Mutating a minibinder against NADH-quinone oxidoreductase subunit C

The target was subunit C of NADH-quinone oxidoreductase from a Nitrososphaeria archaeon, possibly just one domain of it.

Target sequence: MSEVWISKFYELKDVKISKEKNRIMIETSPDKIVETCRFITTKLGIHHLVTITGIDEGEKICIIYHFWGQHNFVNILVRIEKTNPRINSITNVVPGAIFYEAEVHDMLGVIFEGNSLMEGRLLLPDTYPSDLPPPLRKEANPEEIRRRMGLE

Starting binder, 70 residues: GFEDKSPEEQIKVLKKKLKSIEEESEEKEMLEKNLRIAEEFLEVMPGNKRLIKRIFKYIYMKIIAKYGIN

Computed backbone of the complex, before any changes:
Amino acid sequence: MSEVWISKFYELKDVKISKEKNRIMIETSPDKIVETCRFITTKLGIHHLVTITGIDEGEKICIIYHFWGQHNFVNILVRIEKTNPRINSITNVVPGAIFYEAEVHDMLGVIFEGNSLMEGRLLLPDTYPSDLPPPLRKEANPEEIRRRMGLE
Amino acid sequence: GFEDKSPEEQIKVLKKKLKSIEEESEEKEMLEKNLRIAEEFLEVMPGNKRLIKRIFKYIYMKIIAKYGIN
Repeated sequence: MSEVWISKFYELKDVKISKEKNRIMIETSPDKIVETCRFITTKLGIHHLVTITGIDEGEKICIIYHFWGQHNFVNILVRIEKTNPRINSITNVVPGAIFYEAEVHDMLGVIFEGNSLMEGRLLLPDTYPSDLPPPLRKEANPEEIRRRMGLE
Repeated sequence: GFEDKSPEEQIKVLKKKLKSIEEESEEKEMLEKNLRIAEEFLEVMPGNKRLIKRIFKYIYMKIIAKYGIN
């Protein structure tokens, strides 16, 4: 049973797949994120979205959807342009993604189109200055954050 | 587990995992910088433990996904 489901990953077209121990990495294009998440949740029985993270790579932001199922972490990676960082929300397929997407929005300034929480901040406090970059972007400066948010 | 640790213990775990990565890369540098950002939040707003621990988990999951270090 478990070994058969792994072979089903190769039904995904135009993706880069790798596996190390219990970690499966699937890299796909941003326009395929919703269908890819639908496939892994409905066809492969990988139901648990653990979290969504992102990292600023300079020219692109890499967004990582961390799923767990079938005794594996299944990580879907997409890269979007940092200068226009928009991607479709997966909340229609995985409703529990709504707050994880809002966290990535807070931390990296990504807009998840279709997510109702994109107009504000979920975790980032109002005291974080609006003229500073999102705090996990490459241009964020820890010393400047201390200076702007410190009690002195 | 990681989520049950104090912020100070979580920092130690993250620093150890990052130091154990021998390969230098832009991704490792960004994760180290993300940790410094979280440390600054801990210093300037220590009462916002939810945000701080969420950032620590954020870093932890990226390390596990990329490097597989437990």

The binder's second and third helices lay across a site formed by the target's strand around Thr51 to Ile55, a helix bearing Glu103 and Met107, loops around Leu123 and Leu136, and a helix bearing Arg146 and Met149. All structures and effects on binding below came from computation, and none from experiment. Each variant was compared with the parent sequence, meaning the best design up to that point.

1. Binder Glu27→Ala shortened a second-helix residue that rested against target Ile55. In a word, the predicted result was worse, and by a wide margin. The variant could not be placed reliably on the target, and the parent was kept. Alanine may have left Ile55 uncovered, though so small a contact hardly explained so large a drop.

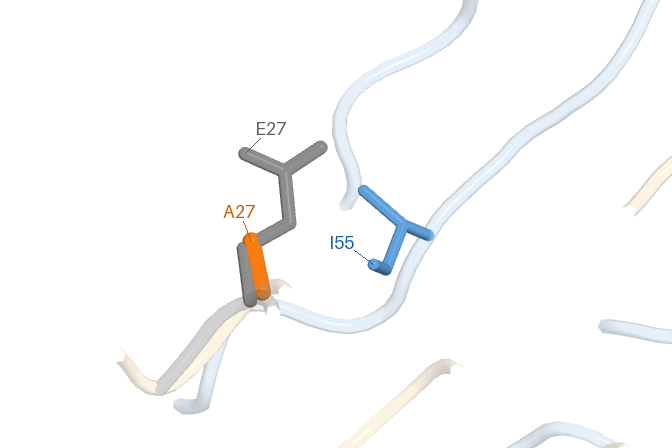
Binder Glu27→Ala overlaid on the parent's pose near target Ile55, with the old side chain gray, the new one orange and target residues blue. These views use one predicted model apiece and draw its polar contacts as dashes; a bond that most other predictions lack is treated as absent in the text.

2. Glu26→Gln and Glu43→Pro were made together in the binder's second helix, where Glu26 grazed target Lys138 and Glu43 formed a salt bridge with target Arg146. Predicted affinity was far lower than the parent's. No trustworthy complex emerged, and both mutations were dropped. Proline lacks the backbone NH that a helix needs, making it the likelier cause, but it was not tested alone.

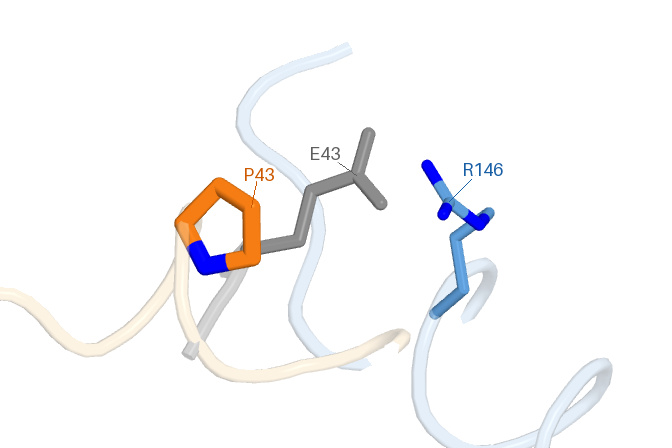
Binder Glu43→Pro overlaid on the parent's pose, beside target Arg146.

3. Binder Phe41→Leu was paired with Met45→Glu in the following loop. Phe41 had touched target Tyr128, Pro135, Ile145 and Met149, and Met45 had touched target Pro125 and Met149. In predicted binding, the advantage went to the variant, which became the parent. Leu41 retained Tyr128 and Met149, while Glu45 retained Pro125. A smaller hydrophobic residue and a more polar loop may have fitted more comfortably, but neither could be credited separately.

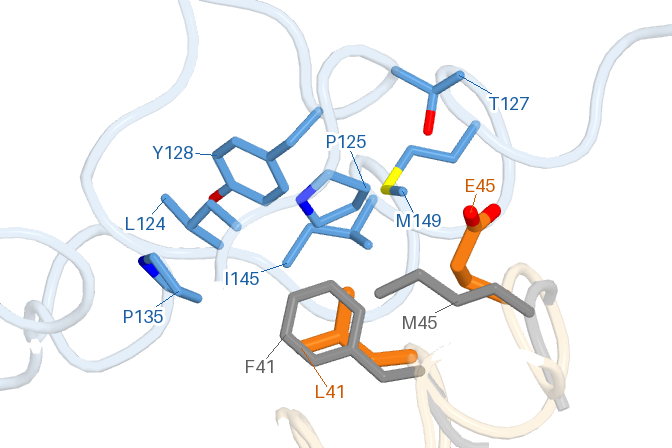
Binder Phe41→Leu and Met45→Glu among target Pro125, Tyr128, Pro135, Ile145 and Met149.

4. Binder Met30→Gln altered a second-helix residue lying against target Ile55 and Lys138. With this mutation, binding was expected to weaken sharply. The model found no dependable placement, so the parent stood. Glutamine is about as long as methionine, suggesting that the surface needed a nonpolar side chain here.

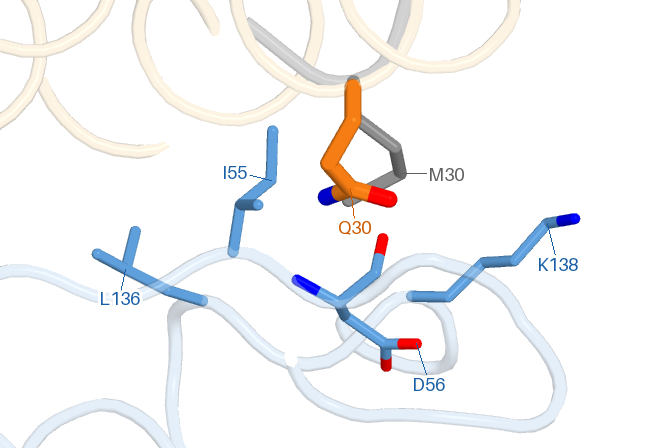
Binder Met30→Gln overlaid on the parent's pose, near target Ile55, Asp56, Leu136 and Lys138.

5. Binder Leu51→Phe enlarged a third-helix residue that contacted target Met107 and Leu123. The prediction could be summed up as neutral, and leucine was retained. The ring kept those neighbors and also reached target Leu124, Pro125 and Pro135. This hydrophobic patch apparently had room for more bulk without rewarding it.

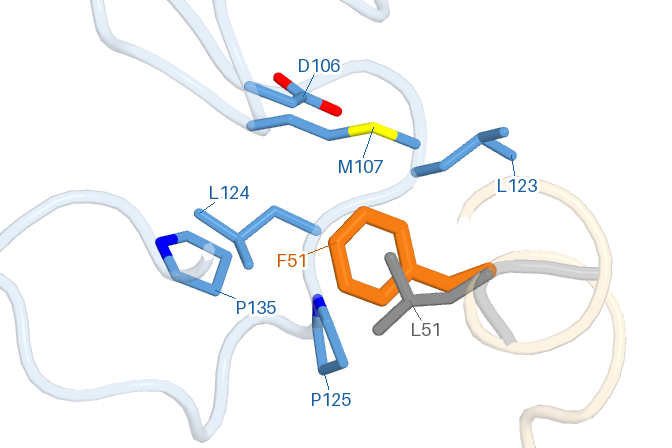
Binder Leu51→Phe among target Met107, Leu123, Leu124, Pro125 and Pro135.

6. Binder Leu51→Val shortened the same residue beside target Met107 and Leu123. The variant's computed affinity fell below the parent's, and it was set aside. Valine still touched both, but binder Arg50 lost target Leu123. Since phenylalanine had been tolerated, the position probably needed at least leucine's reach; valine's β-branching also suits helices less well.

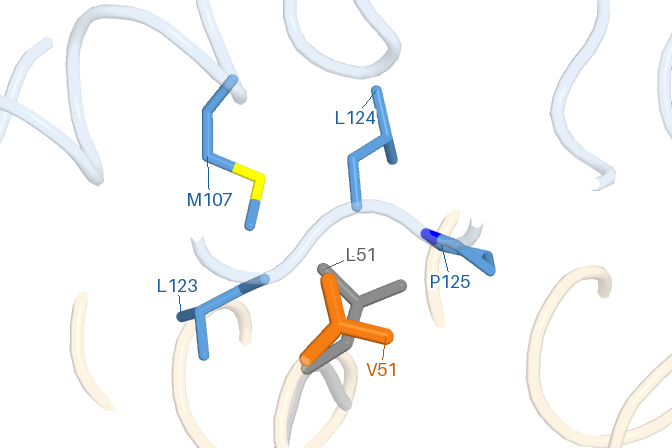
Binder Leu51→Val near target Met107, Leu123, Leu124 and Pro125.

7. Binder Asn34→Arg and Lys57→Phe replaced a second-helix residue touching target Leu136 and a third-helix residue touching target Thr51. Modelled binding gave the parent a large advantage, and it stayed. The variant's position on the target was uncertain. A long, charged arginine might have crowded Leu136, but the new phenylalanine could also have been responsible.

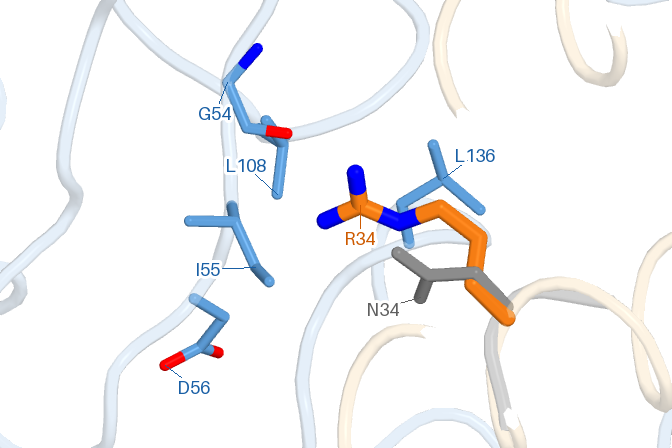
Binder Asn34→Arg overlaid on the parent's pose, near target Gly54, Ile55, Leu108 and Leu136.

8. Binder Lys62→Tyr changed a third-helix residue that lay across target Ile55 and Ile64. Once it was applied, binding was predicted to strengthen, and the variant became the parent. Tyrosine touched the same isoleucines, and its ring plausibly covered them better than a flexible, charged lysine. The gain came despite like charges drawing close: binder Glu27 to target Glu57, and binder Lys66 to target Arg79.

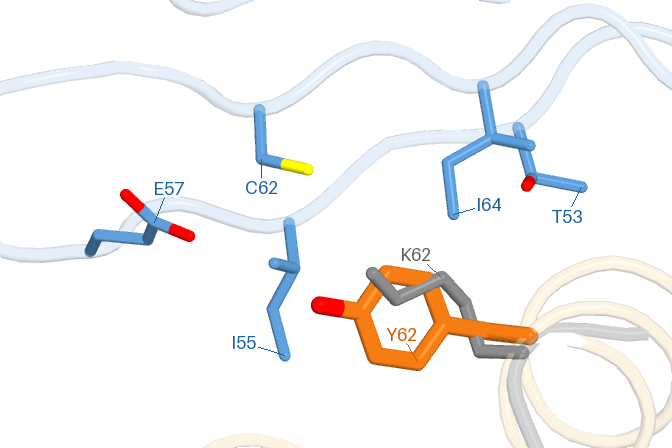
Binder Lys62→Tyr with target Thr53, Ile55, Glu57, Cys62 and Ile64.

9. Binder Glu45→Asn shortened the loop residue, which in the current parent touched target Pro125 and Met149 and hydrogen-bonded to target Thr127. Neutral was the word for the predicted effect, so Glu45 remained. Asparagine only brushed Pro125. Binder Tyr62 gained target Gly54, while binder Arg54 lost a hydrogen bond to target Thr51. The bond to Thr127 therefore seemed dispensable.

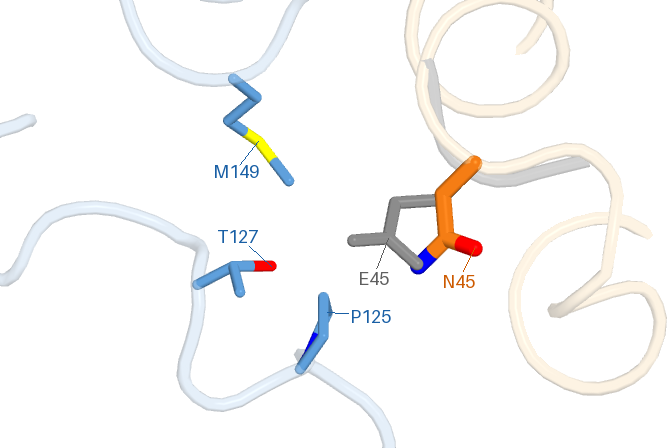
Binder Glu45→Asn near target Pro125, Thr127 and Met149.

10. Binder Leu31→Met and Ile55→Lys came together. Leu31, in the second helix, had met the target's Ile55, while the binder's own Ile55, in the third, sat against target Met107 and Leu136. Affinity was predicted to be much lower than the parent's. No credible bound arrangement was found, and neither mutation was kept. Burying a charge against hydrophobic residues was the likeliest cost, although the methionine could not be excluded.

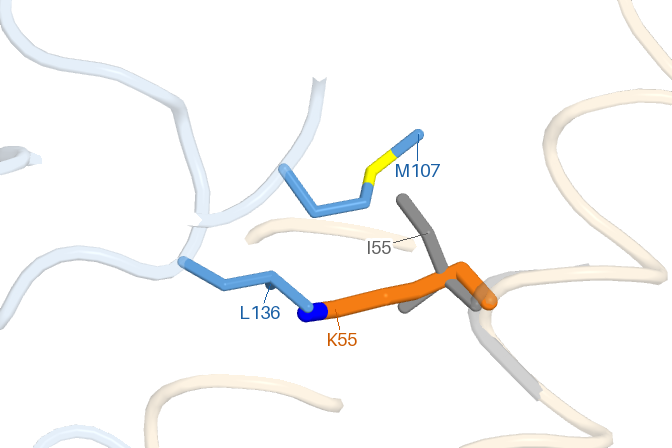
Binder Ile55→Lys overlaid on the parent's pose, beside target Met107 and Leu136.

11. Binder Tyr58→Asn removed a third-helix ring that touched target Thr53, Val104, Met107 and Leu136 and hydrogen-bonded to the Val104 backbone. Against the parent, predicted binding favored the variant, which was carried forward. Asn58 kept Thr53 and Met107 and bonded to the backbone of target Gly54. Binder Arg54 gained a hydrogen bond to the target Ile52 backbone, binder Glu26 formed a salt bridge with target Lys138, and binder Met30 reached target Asp56. Binder residues 43, 45 and 51 gave up some packing. The smaller side chain may have let the helix settle against the target strand's backbone.

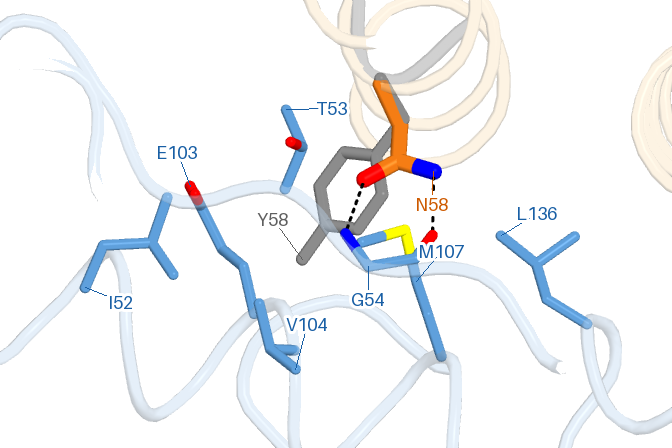
Binder Tyr58→Asn among target Ile52, Thr53, Gly54, Val104, Met107 and Leu136.

12. Binder Leu41→His and Arg50→Ile replaced residues touching target Met149 and Leu123, respectively. With both applied, binding was expected to weaken, and the parent was retained. His41 lay against target Pro142 and Arg146 instead, and Ile50 scarcely reached Leu123. Binder Glu26 gained target Glu57, but binder Ile37 lost target Ala140 and Ile145, and binder Glu40 lost Pro142. Polar histidine may have unseated this end of the second helix, though the shorter residue at 50 could have contributed.

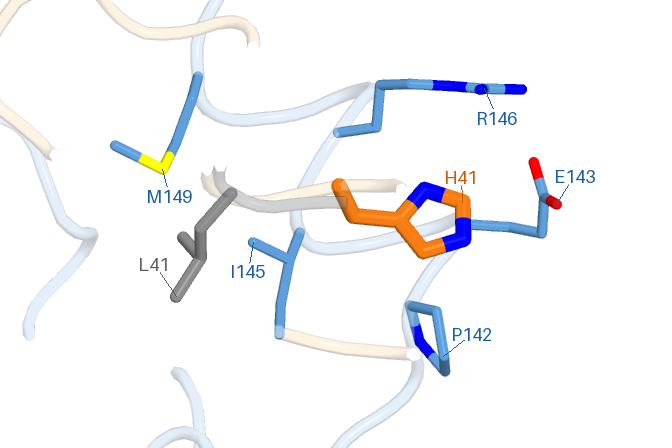
Binder Leu41→His near target Pro142, Ile145, Arg146 and Met149.

13. Binder Ile37→Leu reshaped a second-helix residue nestled among target Pro135, Ala140, Pro142 and Ile145. The predicted effect was, in a word, neutral, and isoleucine stayed. Leucine kept only the prolines, and binder Glu45 lost target Pro125. Binder Lys33 gained Pro142 and a hydrogen bond to the target Arg137 backbone, perhaps offsetting those losses.

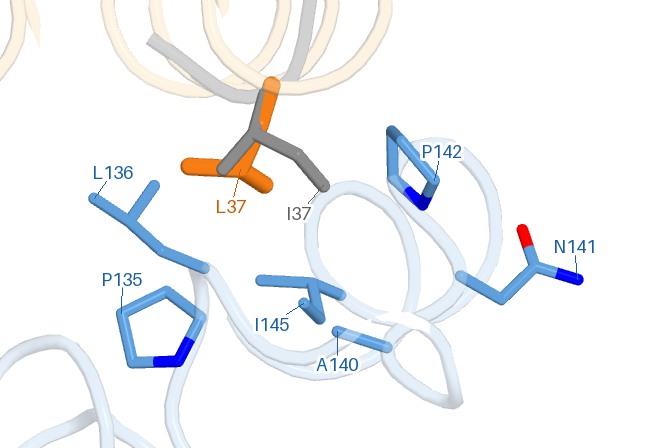
Binder Ile37→Leu among target Pro135, Ala140, Pro142 and Ile145.

14. Binder Arg54→Asn replaced a third-helix residue that formed a salt bridge with target Glu103, bonded to the target Ile52 backbone and touched target Met107 and Leu123. Computed affinity was similar to the parent's, so arginine was kept. Asparagine hydrogen-bonded to Glu103 and still touched Leu123, while nearby packing shifted, with binder Leu51 regaining Met107 as binder Asn58 lost it. A neutral donor apparently served about as well as a charged one.

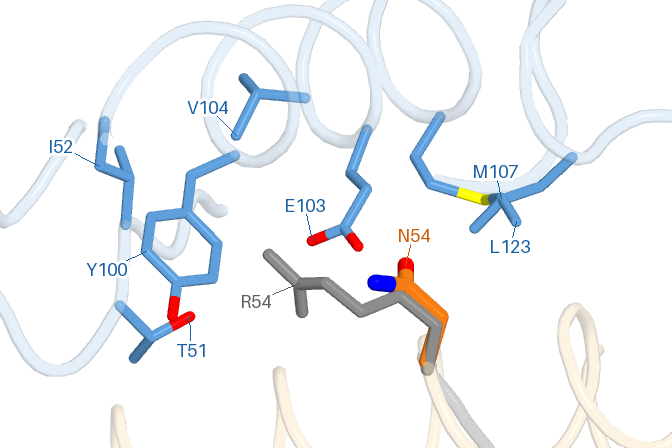
Binder Arg54→Asn near target Ile52, Glu103, Met107 and Leu123.

15. Binder Glu43→Tyr changed a residue that by now only skimmed target Arg146. Predicted binding came out as a tie, leaving the parent in place. The ring lay against Arg146, but this contact at the interface's edge seemed to add little.

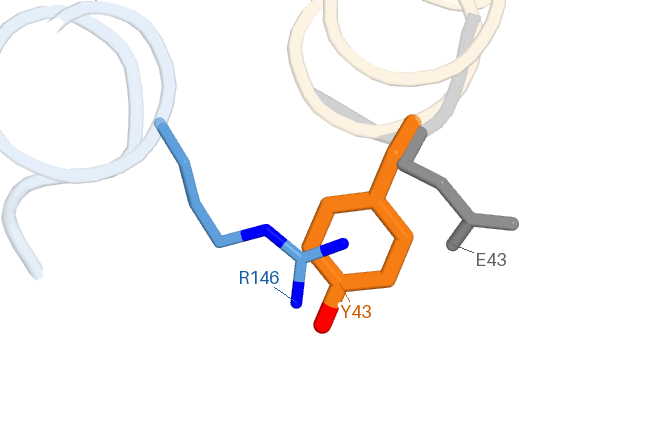
Binder Glu43→Tyr beside target Arg146.

16. Binder Ile55→Met and Lys57→Gln altered a residue touching target Met107 and Leu136 and one touching target Thr51. With the pair applied, binding was expected to remain about the same, and neither was adopted. Met55 preserved its hydrophobic contacts, while Gln57 grazed target Thr51 and Thr53. Binder Leu41 gained target Ile145, binder Glu45 regained target Met149, and binder Asn48 bonded to the target Leu123 backbone. Position 55 appeared to accept another nonpolar shape.

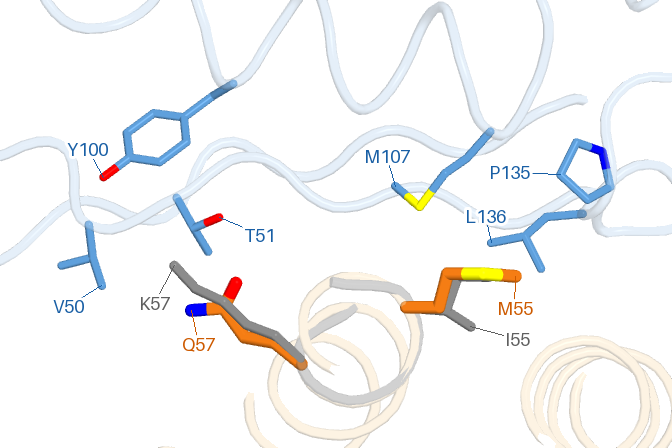
Binder Ile55→Met and Lys57→Gln near target Thr51, Met107 and Leu136.

17. Binder Ile55→Leu, again beside target Met107 and Leu136, was combined with Gly68→Tyr in the binder's tail, which lightly touched target Arg23. The one-word prediction was neutral, and the parent stood. Leu55 kept both neighbors, and Tyr68 lay against target Glu20 and Arg23. Binder residues 41, 45 and 48 made the same gains as in the previous variant, while binder Ala65 lost target Ile64. The extra contact at the rim brought no evident net benefit.

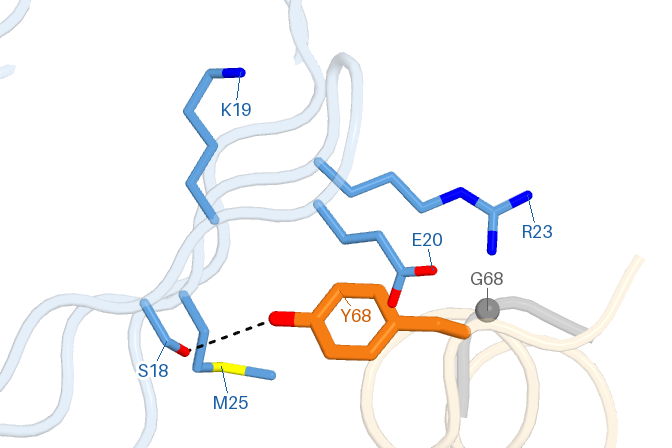
Binder Gly68→Tyr near target Glu20, Arg23 and Met25.

18. Binder Glu43→Asp shortened the acidic side chain at the fringe of target Arg146. Predicted affinity was close to the parent's, so glutamate remained. Aspartate formed a salt bridge with Arg146, but this pairing was probably exposed to water and worth little, consistent with the indifference to tyrosine.

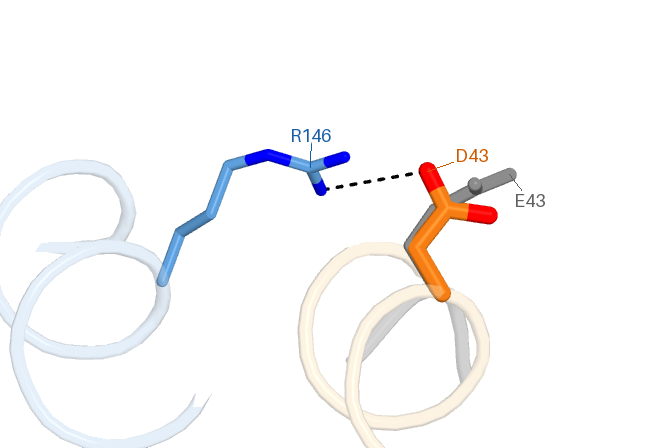
Binder Glu43→Asp beside target Arg146.

The best design was variant 11, carrying Phe41→Leu, Met45→Glu, Lys62→Tyr and Tyr58→Asn. It was predicted to bind far better than the starting design, with a confidently modelled interface.

Final sequence: GFEDKSPEEQIKVLKKKLKSIEEESEEKEMLEKNLRIAEELLEVEPGNKRLIKRIFKNIYMYIIAKYGIN

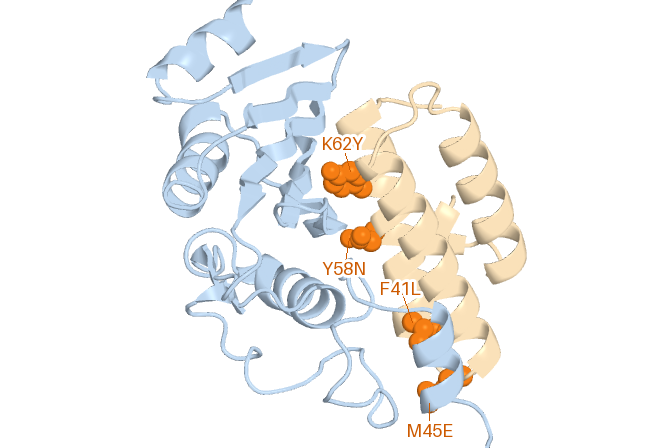
The final complex, with the target pale blue, the binder pale orange and side chains that differ from the start as orange spheres.

For this target, the predictions favored hydrophobic coverage joined to backbone hydrogen bonds. Around target Ile55 and Ile64, they favored binder Met30 and an aromatic Tyr62, along with keeping Glu27, whose role remained unexplained. Around target Met107, Leu123 and Leu136, they favored leucine or phenylalanine at binder position 51 and a nonpolar residue at 55. Beside the target strand at Gly54, small, polar Asn58 was preferred to tyrosine, and binder position 54 accepted either arginine or asparagine as a partner for target Glu103. Toward target Pro135, Pro142 and Met149, the favored designs had isoleucine or leucine at binder position 37 and leucine at 41, followed by a polar residue at 45.

The predictions argued against alanine at binder position 27, glutamine at 30 and valine at 51. Proline at 43, arginine at 34, lysine at 55 and histidine at 41 were also suspect, though each appeared only alongside another mutation. Added contacts at the rim, near target Arg146 or Arg23, brought no clear predicted gain.